# Mutating a minibinder against an alphaproteobacterial 4,5-dioxygenase

Target, a 4,5-dioxygenase from Alphaproteobacteria: MTTITGYHAHVYYDPAQKADAQRLCETLRDHFGIPMGRMHDAAVGPHPRGSCQLTVTPEKFSDVMQWLVVNRNGFTIFAHALSGDEIKDHTDHVIWLGPSEPLDLSKLR

Starting minibinder, 65 residues: MSFEEIKKIFLNLMKELVKNGKSFYAIYELFEEFSAILSEKESDELFKMQLKFIAEQERLEAARQ

Predicted starting complex, target first:
């Protein structure tokens, strides 16, 4: 039985959009009381471009995702479960809001 | 806890992850946890530490091959 202990939601952006993406991430952090990571300027780990991670408990996930469906302002959101299986969490246990993007799965090994 | 202490703890945890055979993804995850409680300036400095650490590990792995 796979157990989900939380989720990550990654907001993806290009350099010109970073300021707007930061406002989106800070709104998520402050409205839902969830941890916000660094606003990366370039690809880090498996992610294909600049991104910022928010960490979401299972209890908050529905509300966060519903908010993003209507308020993401066109930003691509890569959300995934935390199940203890990093590969499946980035391939199978995923939700994309907007067009999906190729991940560098070699960074998960 | 001071930022200098946080840096030392972060460096030691990265070393432990490598020693235990964990992927660099575990280091990326560790960094994001620390960055969430740091100022932007502190997070930038810690990120530079992570980049240097990973680059050194990649260099060491390449030398073994």
């Amino acid at each position: 039985m796979t157990t989900i202990t939380g989720y990550h939601a990654h907001v993806y952006y290009d350099p010109a959009q970073k300021a707007d993406a930061q406002r989106l991430c800070e709104t998520l952090r402050d409205h839902f009381g969830i941890p916000m990571g660094r606003m990366h300027d370039a690809a880090v780990g498996p992610h294909p471009r600049g991104s910022c991670q928010l960490t979401v408990t299972p209890e908050k996930f529905s509300d966060v995702m519903q908010w993003l469906v209507v308020n993401r302002n066109g930003f691509t959101i890569f959300a995934h479960a935390l199940s203890g299986d990093e590969i499946k969490d980035h391939t199978d246990h995923v939700i994309w809001l907007g067009p999906s993007e190729p991940l560098d799965l070699s960074k998960l090994r | 806890m001071s930022f200098e202490e946080i840096k030392k703890i972060f460096l030691n945890l990265m070393k432990e992850l490598v020693k235990n055979g964990k992927s660099f993804y575990a280091i990326y995850e560790l960094f994001e946890e620390f960055s969430a409680i740091l100022s932007e300036k502190e997070s930038d400095e810690l990120f530079k530490m992570q980049l240097k650490f990973i680059a050194e590990q990649e260099r060491l792995e390449a030398a073994r091959q």

The site consisted mostly of target loops. Binder helices 2 and 3 lay against the stretch carrying target Arg38, His40, Val44, Gly45 and Pro46, with helix 2 also reaching Gln53 on a target strand. The start of helix 2 and the loop before it met target Glu86, His90, Leu108 and Arg109.

Every structure and binding outcome here was computed, and nothing was measured. Each variant was compared with its parent, the best design up to that point.

## Serine 35 to threonine, alanine 36 to tryptophan

Both mutations fell in binder helix 2. Ser35 hydrogen bonded to the backbone of target Arg38, while Ala36 only grazed target Pro35 and Met36.

The pair was expected to reduce affinity sharply, and the starting design remained the parent. No reliable complex emerged. A branched threonine and a bulky indole may have crowded the target loop, though their effects could not be separated.

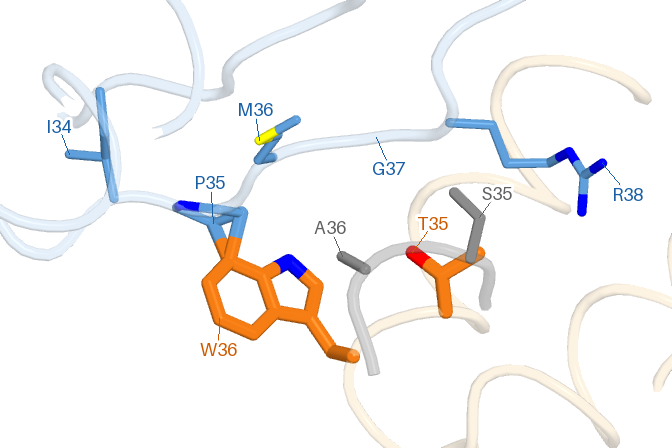
Serine 35 to threonine and alanine 36 to tryptophan beside target Pro35, Met36 and Arg38, with old side chains gray, new ones orange and target residues blue. Only one of the repeated predictions is pictured each time, with dashes for its possible hydrogen bonds; the description keeps to bonds found in a majority of the models.

## Glutamate 29 to glutamine

Binder Glu29, in helix 2, made only marginal contact with target His8.

This mutation was expected to enhance affinity, and the variant became the parent. Gln29 hydrogen bonded to His8 and Gln53 on the target's strands, although binder Tyr25 lost its hydrogen bond to target His90. Glutamine is about the size of glutamate, but it is neutral and can donate hydrogen bonds as well as accept them, which probably suited these polar neighbors.

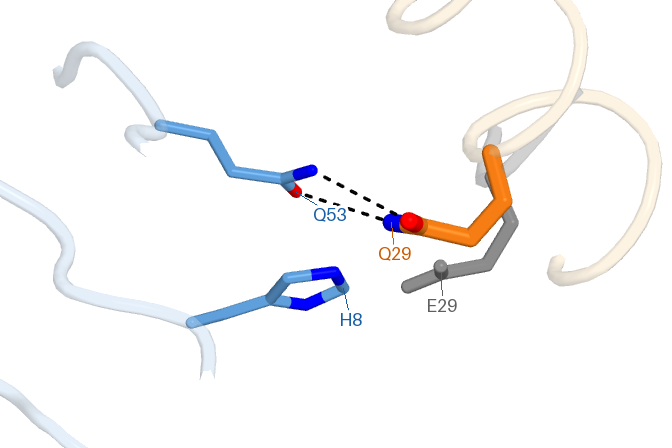
Glutamate 29 to glutamine, with target His8 and Gln53.

## Phenylalanine 31 to leucine, glutamate 40 to tyrosine, glutamine 50 to methionine

Phe31 in binder helix 2 rested against target Arg38 and His40. Glu40 and Gln50, in binder helix 3, had no consistent target partners.

Together the mutations were expected to enhance affinity, so all three were carried forward. Tyr40 lay against target Gln22 and Met36 and hydrogen bonded to Glu26. Leu31 only brushed its predecessor's partners, and Met50 made no lasting contact. Elsewhere, binder Tyr28 picked up target Val44, and binder Ser35 exchanged its hydrogen bond to target Arg38 for packing. The tyrosine's reach onto a target helix offered a plausible explanation, but no variant isolated it.

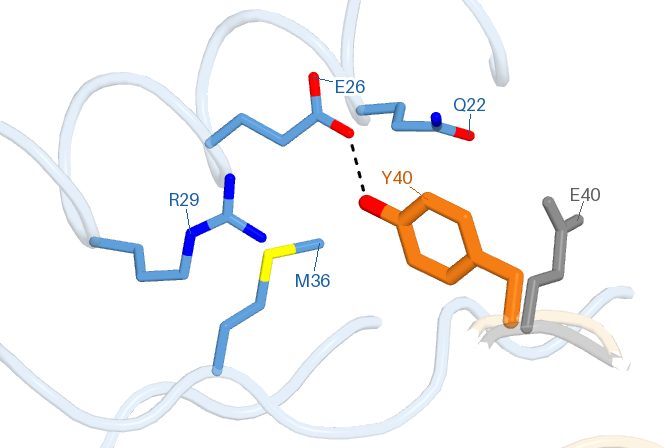
Glutamate 40 to tyrosine, with target Gln22, Glu26, Arg29 and Met36.

## Alanine 36 to aspartate, phenylalanine 47 to serine

In the new parent, binder Ala36 sat against target Pro35, and Phe47 in binder helix 3 covered target Arg38 and His40.

A large reduction in affinity was expected, and the variant was dropped. It could not be placed on the target with confidence. Serine would have removed a broad packing surface, while aspartate would have put a charge against a nonpolar proline ring, and either could have been responsible.

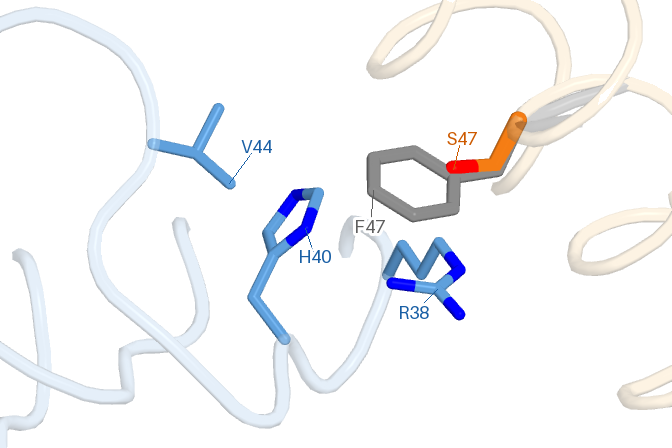
Phenylalanine 47 to serine, overlaid on the parent's pose, with target Arg38, His40 and Val44.

## Serine 23 to tyrosine, serine 35 to histidine

Ser23, in the binder loop before helix 2, touched target Arg109. Binder Ser35 fitted against target Gly37 and Arg38.

These mutations were expected to reduce affinity greatly and were not kept. With the binding mode unresolved, no new contacts could be assigned. Both replaced a small side chain with a ring, and crowding seemed especially plausible at position 35, close to the target backbone.

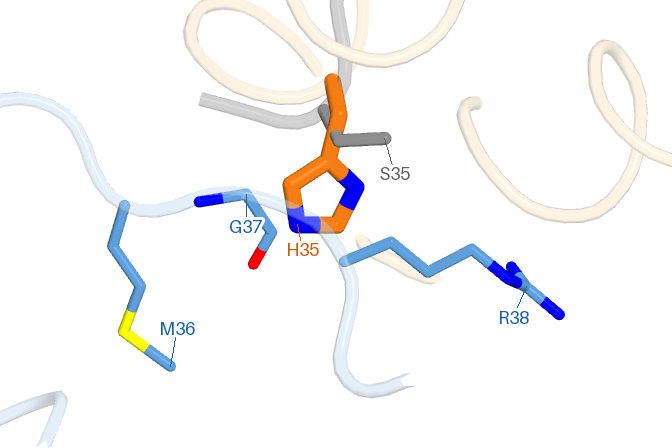
Serine 35 to histidine, with target Met36, Gly37 and Arg38.

## Tyrosine 25 to glutamine, phenylalanine 47 to methionine

Tyr25 in binder helix 2 nestled among target Pro46, Glu86, His90 and Leu108, and in this parent it again hydrogen bonded to His90. Binder Phe47 lay on target Arg38 and His40.

Predicted affinity fell steeply, leaving the parent in place. There was no dependable structure to inspect. Trading two rigid rings for flexible chains may have loosened separate parts of the interface at once.

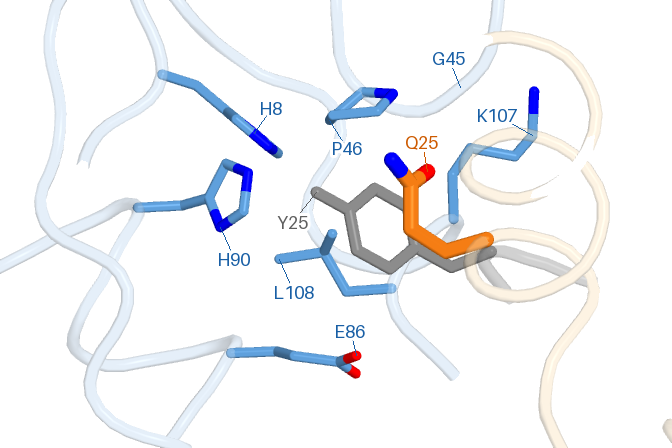
Tyrosine 25 to glutamine, superimposed on the parent's pose, with target Pro46, Glu86, His90 and Leu108.

## Glutamate 32 to tyrosine

From binder helix 2, Glu32 hydrogen bonded to target His40 and the backbone of Arg38, and also leaned on target Gln53.

This mutation alone was expected to reduce affinity severely, and it was discarded. The bound arrangement became uncertain. A carboxylate can accept hydrogen bonds from several directions, and a bulky phenol probably could not reproduce that geometry in the same space.

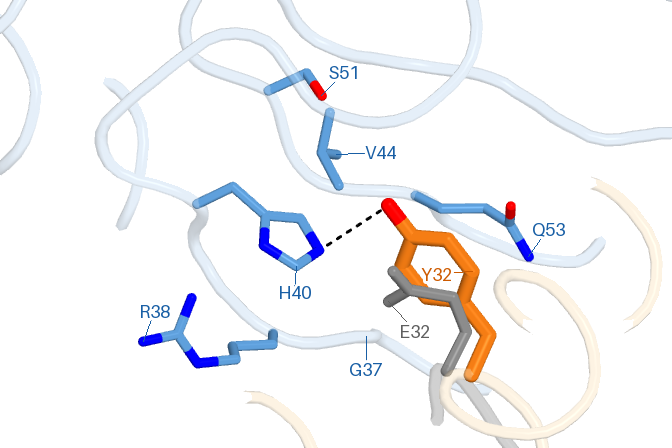
Glutamate 32 to tyrosine, with target Arg38, His40 and Gln53.

## Phenylalanine 24 to arginine, glutamate 32 to proline

Phe24, early in binder helix 2, just skimmed target Arg109. Binder Glu32 bridged target His40 and the Arg38 backbone.

The expected result was much weaker binding, so the parent stood. No trustworthy complex was obtained. Proline lacks the carboxylate and tends to disrupt a helix, making it the likelier cause, although an arginine near target Arg109 could have added repulsion.

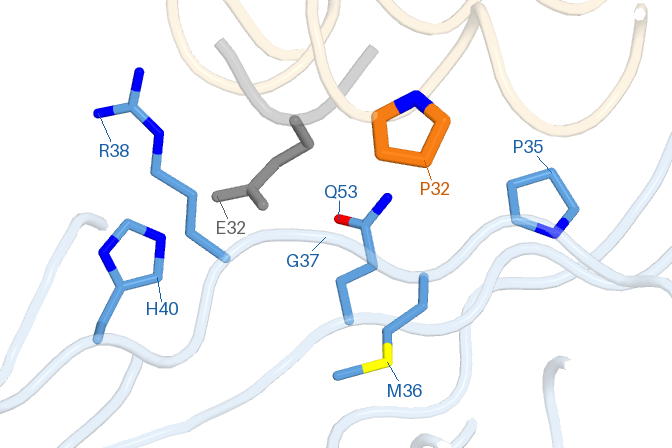
Glutamate 32 to proline, with target Gly37, Arg38, His40 and Gln53.

## Serine 35 to glutamine

Here binder Ser35, tucked against target Gly37 and Arg38, was mutated on its own.

Glutamine was expected to reduce affinity markedly, and serine stayed. The variant had no well-defined position on the target. Since both residues are polar and neutral, size seemed the likely problem, consistent with the earlier variants containing threonine or histidine here.

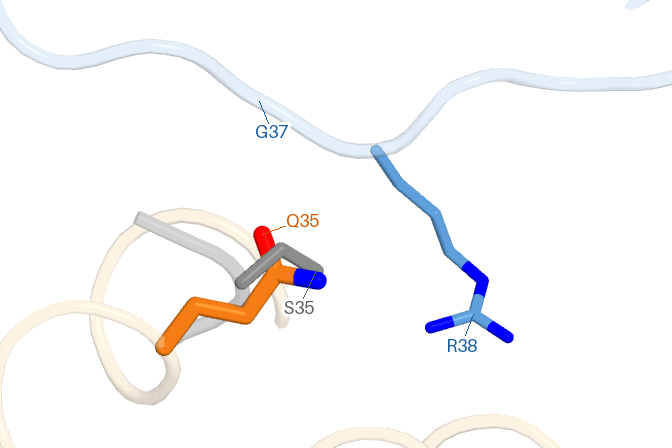
Serine 35 to glutamine, with target Gly37 and Arg38.

## Tyrosine 28 to glutamate, glutamate 32 to aspartate, phenylalanine 47 to tyrosine

Tyr28 in binder helix 2 contacted target Val44 and Gly45. Binder Glu32 and Phe47 both engaged target Arg38 and His40, through hydrogen bonds and packing respectively.

The combination was expected to reduce affinity and was set aside. Glu28 still touched target Val44 and hydrogen bonded to the Gly45 backbone. Asp32 preserved the glutamate's hydrogen bonds but touched target Gly37 instead of Gln53, while Tyr47 retained only target Arg38.

Binder Tyr25 also lost target Glu86 while gaining Gly45 and a hydrogen bond to His47, and binder Tyr40 lost target Met36. The shorter acid may have drawn the binder into a less favorable fit, but any of the three mutations could have contributed.

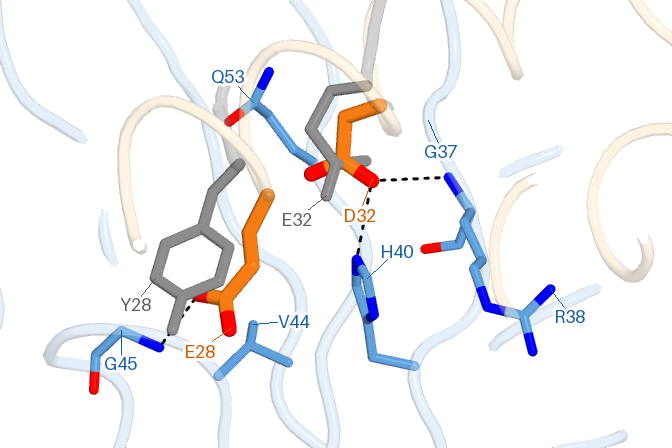
Glutamate 32 to aspartate and tyrosine 28 to glutamate, with target Arg38, His40, Val44 and Gly45.

## Tyrosine 28 to leucine, lysine 48 to glutamate

Binder Tyr28 lay over target Val44 and Gly45, whereas Lys48 in binder helix 3 had no stable target contact.

This pair was expected to enhance affinity, and both mutations entered the parent. Leu28 touched only target Val44, and Glu48 found no regular partner, so the contacts did not explain the gain. Leucine may have fitted the nonpolar valine more comfortably, or the charge reversal may have acted indirectly.

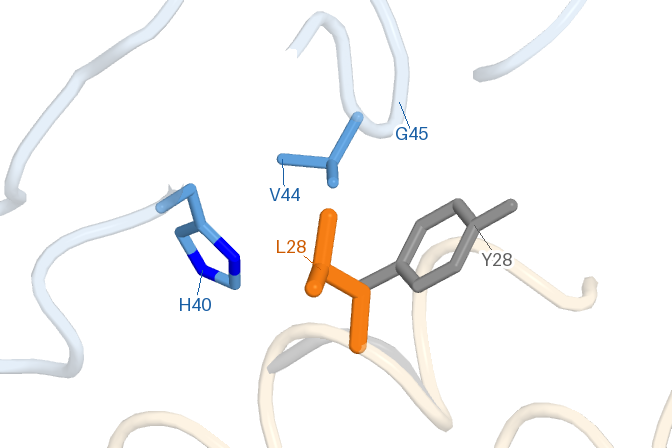
Tyrosine 28 to leucine, with target His40, Val44 and Gly45.

## Serine 23 to histidine, tyrosine 40 to aspartate, aspartate 44 to tryptophan

Binder Ser23 touched target Arg109, and binder Tyr40 engaged target Gln22, Glu26 and Met36. Asp44 in binder helix 3 formed a salt bridge with target Arg38.

Affinity was expected to drop substantially, and none of the mutations was retained. No credible binding mode appeared. Tryptophan could not have kept the salt bridge, and Asp40 would have replaced an aromatic surface with a negative charge near target Glu26. Both were plausible liabilities.

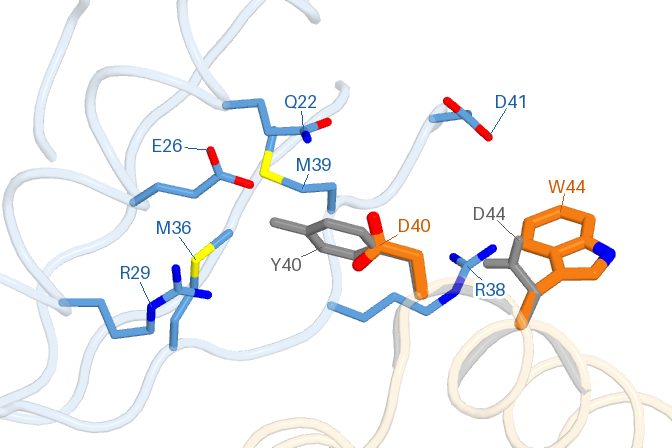
Tyrosine 40 to aspartate and aspartate 44 to tryptophan, overlaid on the parent's pose, with target Gln22, Glu26, Met36 and Arg38.

## Serine 23 to threonine, phenylalanine 24 to aspartate, alanine 36 to serine

Binder Ser23 and Ala36 rested on target Arg109 and Pro35, respectively. Binder Phe24 had no persistent target contact in this parent.

The three mutations were expected to reduce affinity, so the parent was kept. Thr23 and Ser36 held the same partners and Asp24 gained none, leaving the loss unexplained by contacts. One possibility was a less stable helix 2, since serine and aspartate generally favor helices less than the residues they replaced.

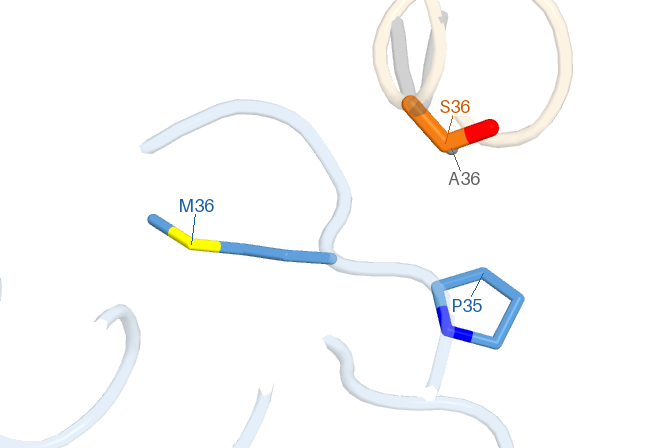
Alanine 36 to serine, with target Pro35 and Met36.

## Tyrosine 25 to histidine

Binder Tyr25 occupied the patch formed by target Pro46, Glu86, His90 and Leu108, with a hydrogen bond to His90.

Histidine was expected to leave affinity essentially unchanged, and tyrosine was retained. His25 hydrogen bonded to target Glu86 and stayed against Leu108. The new polar interaction may have compensated for the smaller ring's reduced packing.

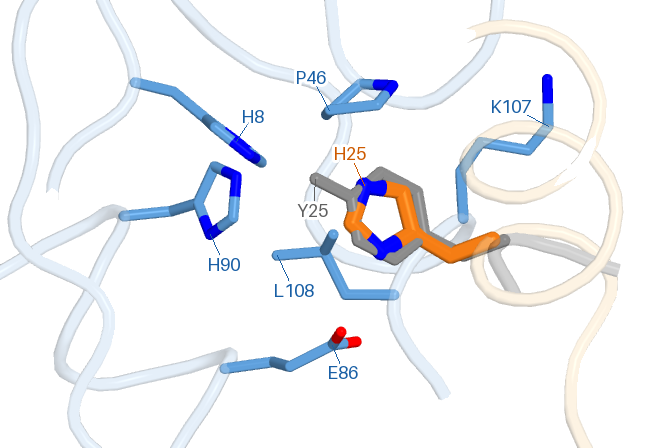
Tyrosine 25 to histidine, with target Pro46, Glu86, His90 and Leu108.

## Serine 35 to glutamine, with Leu28 and Glu48 present

This mutation recurred in the updated parent, where binder Ser35 still adjoined target Gly37 and Arg38.

Once more it was expected to reduce affinity strongly, and it was rejected. The complex was again too uncertain to interpret, suggesting that the mutations at binder positions 28 and 48 had made no extra room here.

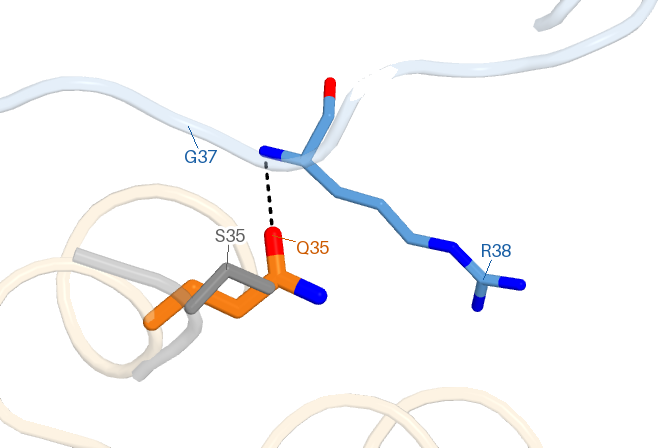
Serine 35 to glutamine beside target Gly37 and Arg38.

## Glutamine 29 to methionine, aspartate 44 to threonine, phenylalanine 47 to glutamine

Binder Gln29 hydrogen bonded to target Gln53, and binder Asp44 paired with target Arg38. Binder Phe47 spanned target Arg38, His40 and Val44.

A major loss of affinity was predicted, and the parent was unchanged. The variant yielded no convincing complex. Giving up an amide, a negative charge and an aromatic face together probably cost too much, though each mutation's share remained unknown.

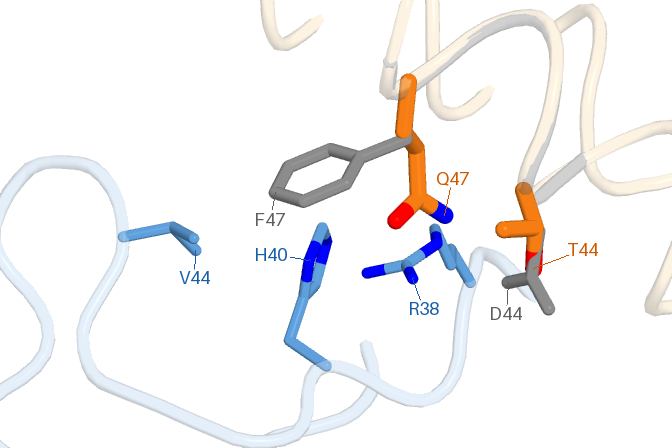
Phenylalanine 47 to glutamine and aspartate 44 to threonine, superimposed on the parent's pose, with target Arg38, His40 and Val44.

## The resulting design

Best design overall: MSFEEIKKIFLNLMKELVKNGKSFYAILQLLEEFSAILSYKESDELFEMMLKFIAEQERLEAARQ

It carried glutamate 29 to glutamine, phenylalanine 31 to leucine, glutamate 40 to tyrosine, glutamine 50 to methionine, tyrosine 28 to leucine and lysine 48 to glutamate. Its interface was confidently modelled, and its expected affinity was far above that of the starting design.

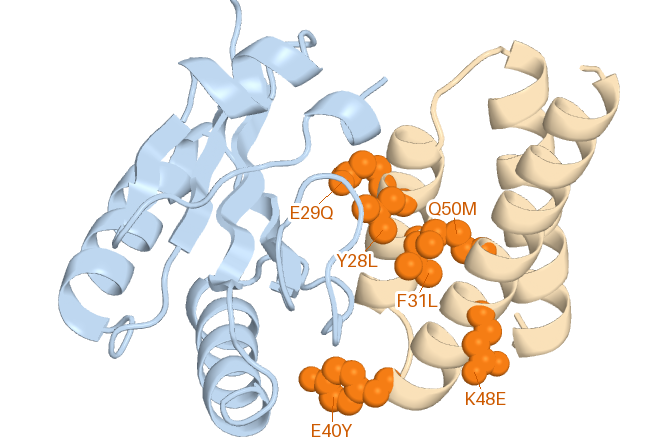
The whole final complex, with the target pale blue, the binder pale orange and side chains that differ from the start as orange spheres.

## What the predictions favored against this target

The predictions favored a binder organized around target Arg38 and His40. Binder Glu32 supplied hydrogen bonds, Asp44 a salt bridge and Phe47 an aromatic face. The evidence was most direct for Glu32, because the other two were only mutated in combinations. Small binder residues, Ser35 and Ala36, suited the close approach to the target loop from Pro35 to Arg38.

Around that core, the favored binder had tyrosine or histidine at 25 against target Leu108, and a neutral amide at 29 toward target Gln53. Leucine at 28 against target Val44 and tyrosine at 40 toward target Gln22, Glu26 and Met36 belonged to favorable combinations, without being tested alone.

The predictions argued most clearly against enlarging binder Ser35 or replacing the Glu32 carboxylate with a ring. They also disfavored every combination that gave up binder Ser23, Phe24, Ala36, Asp44 or Phe47.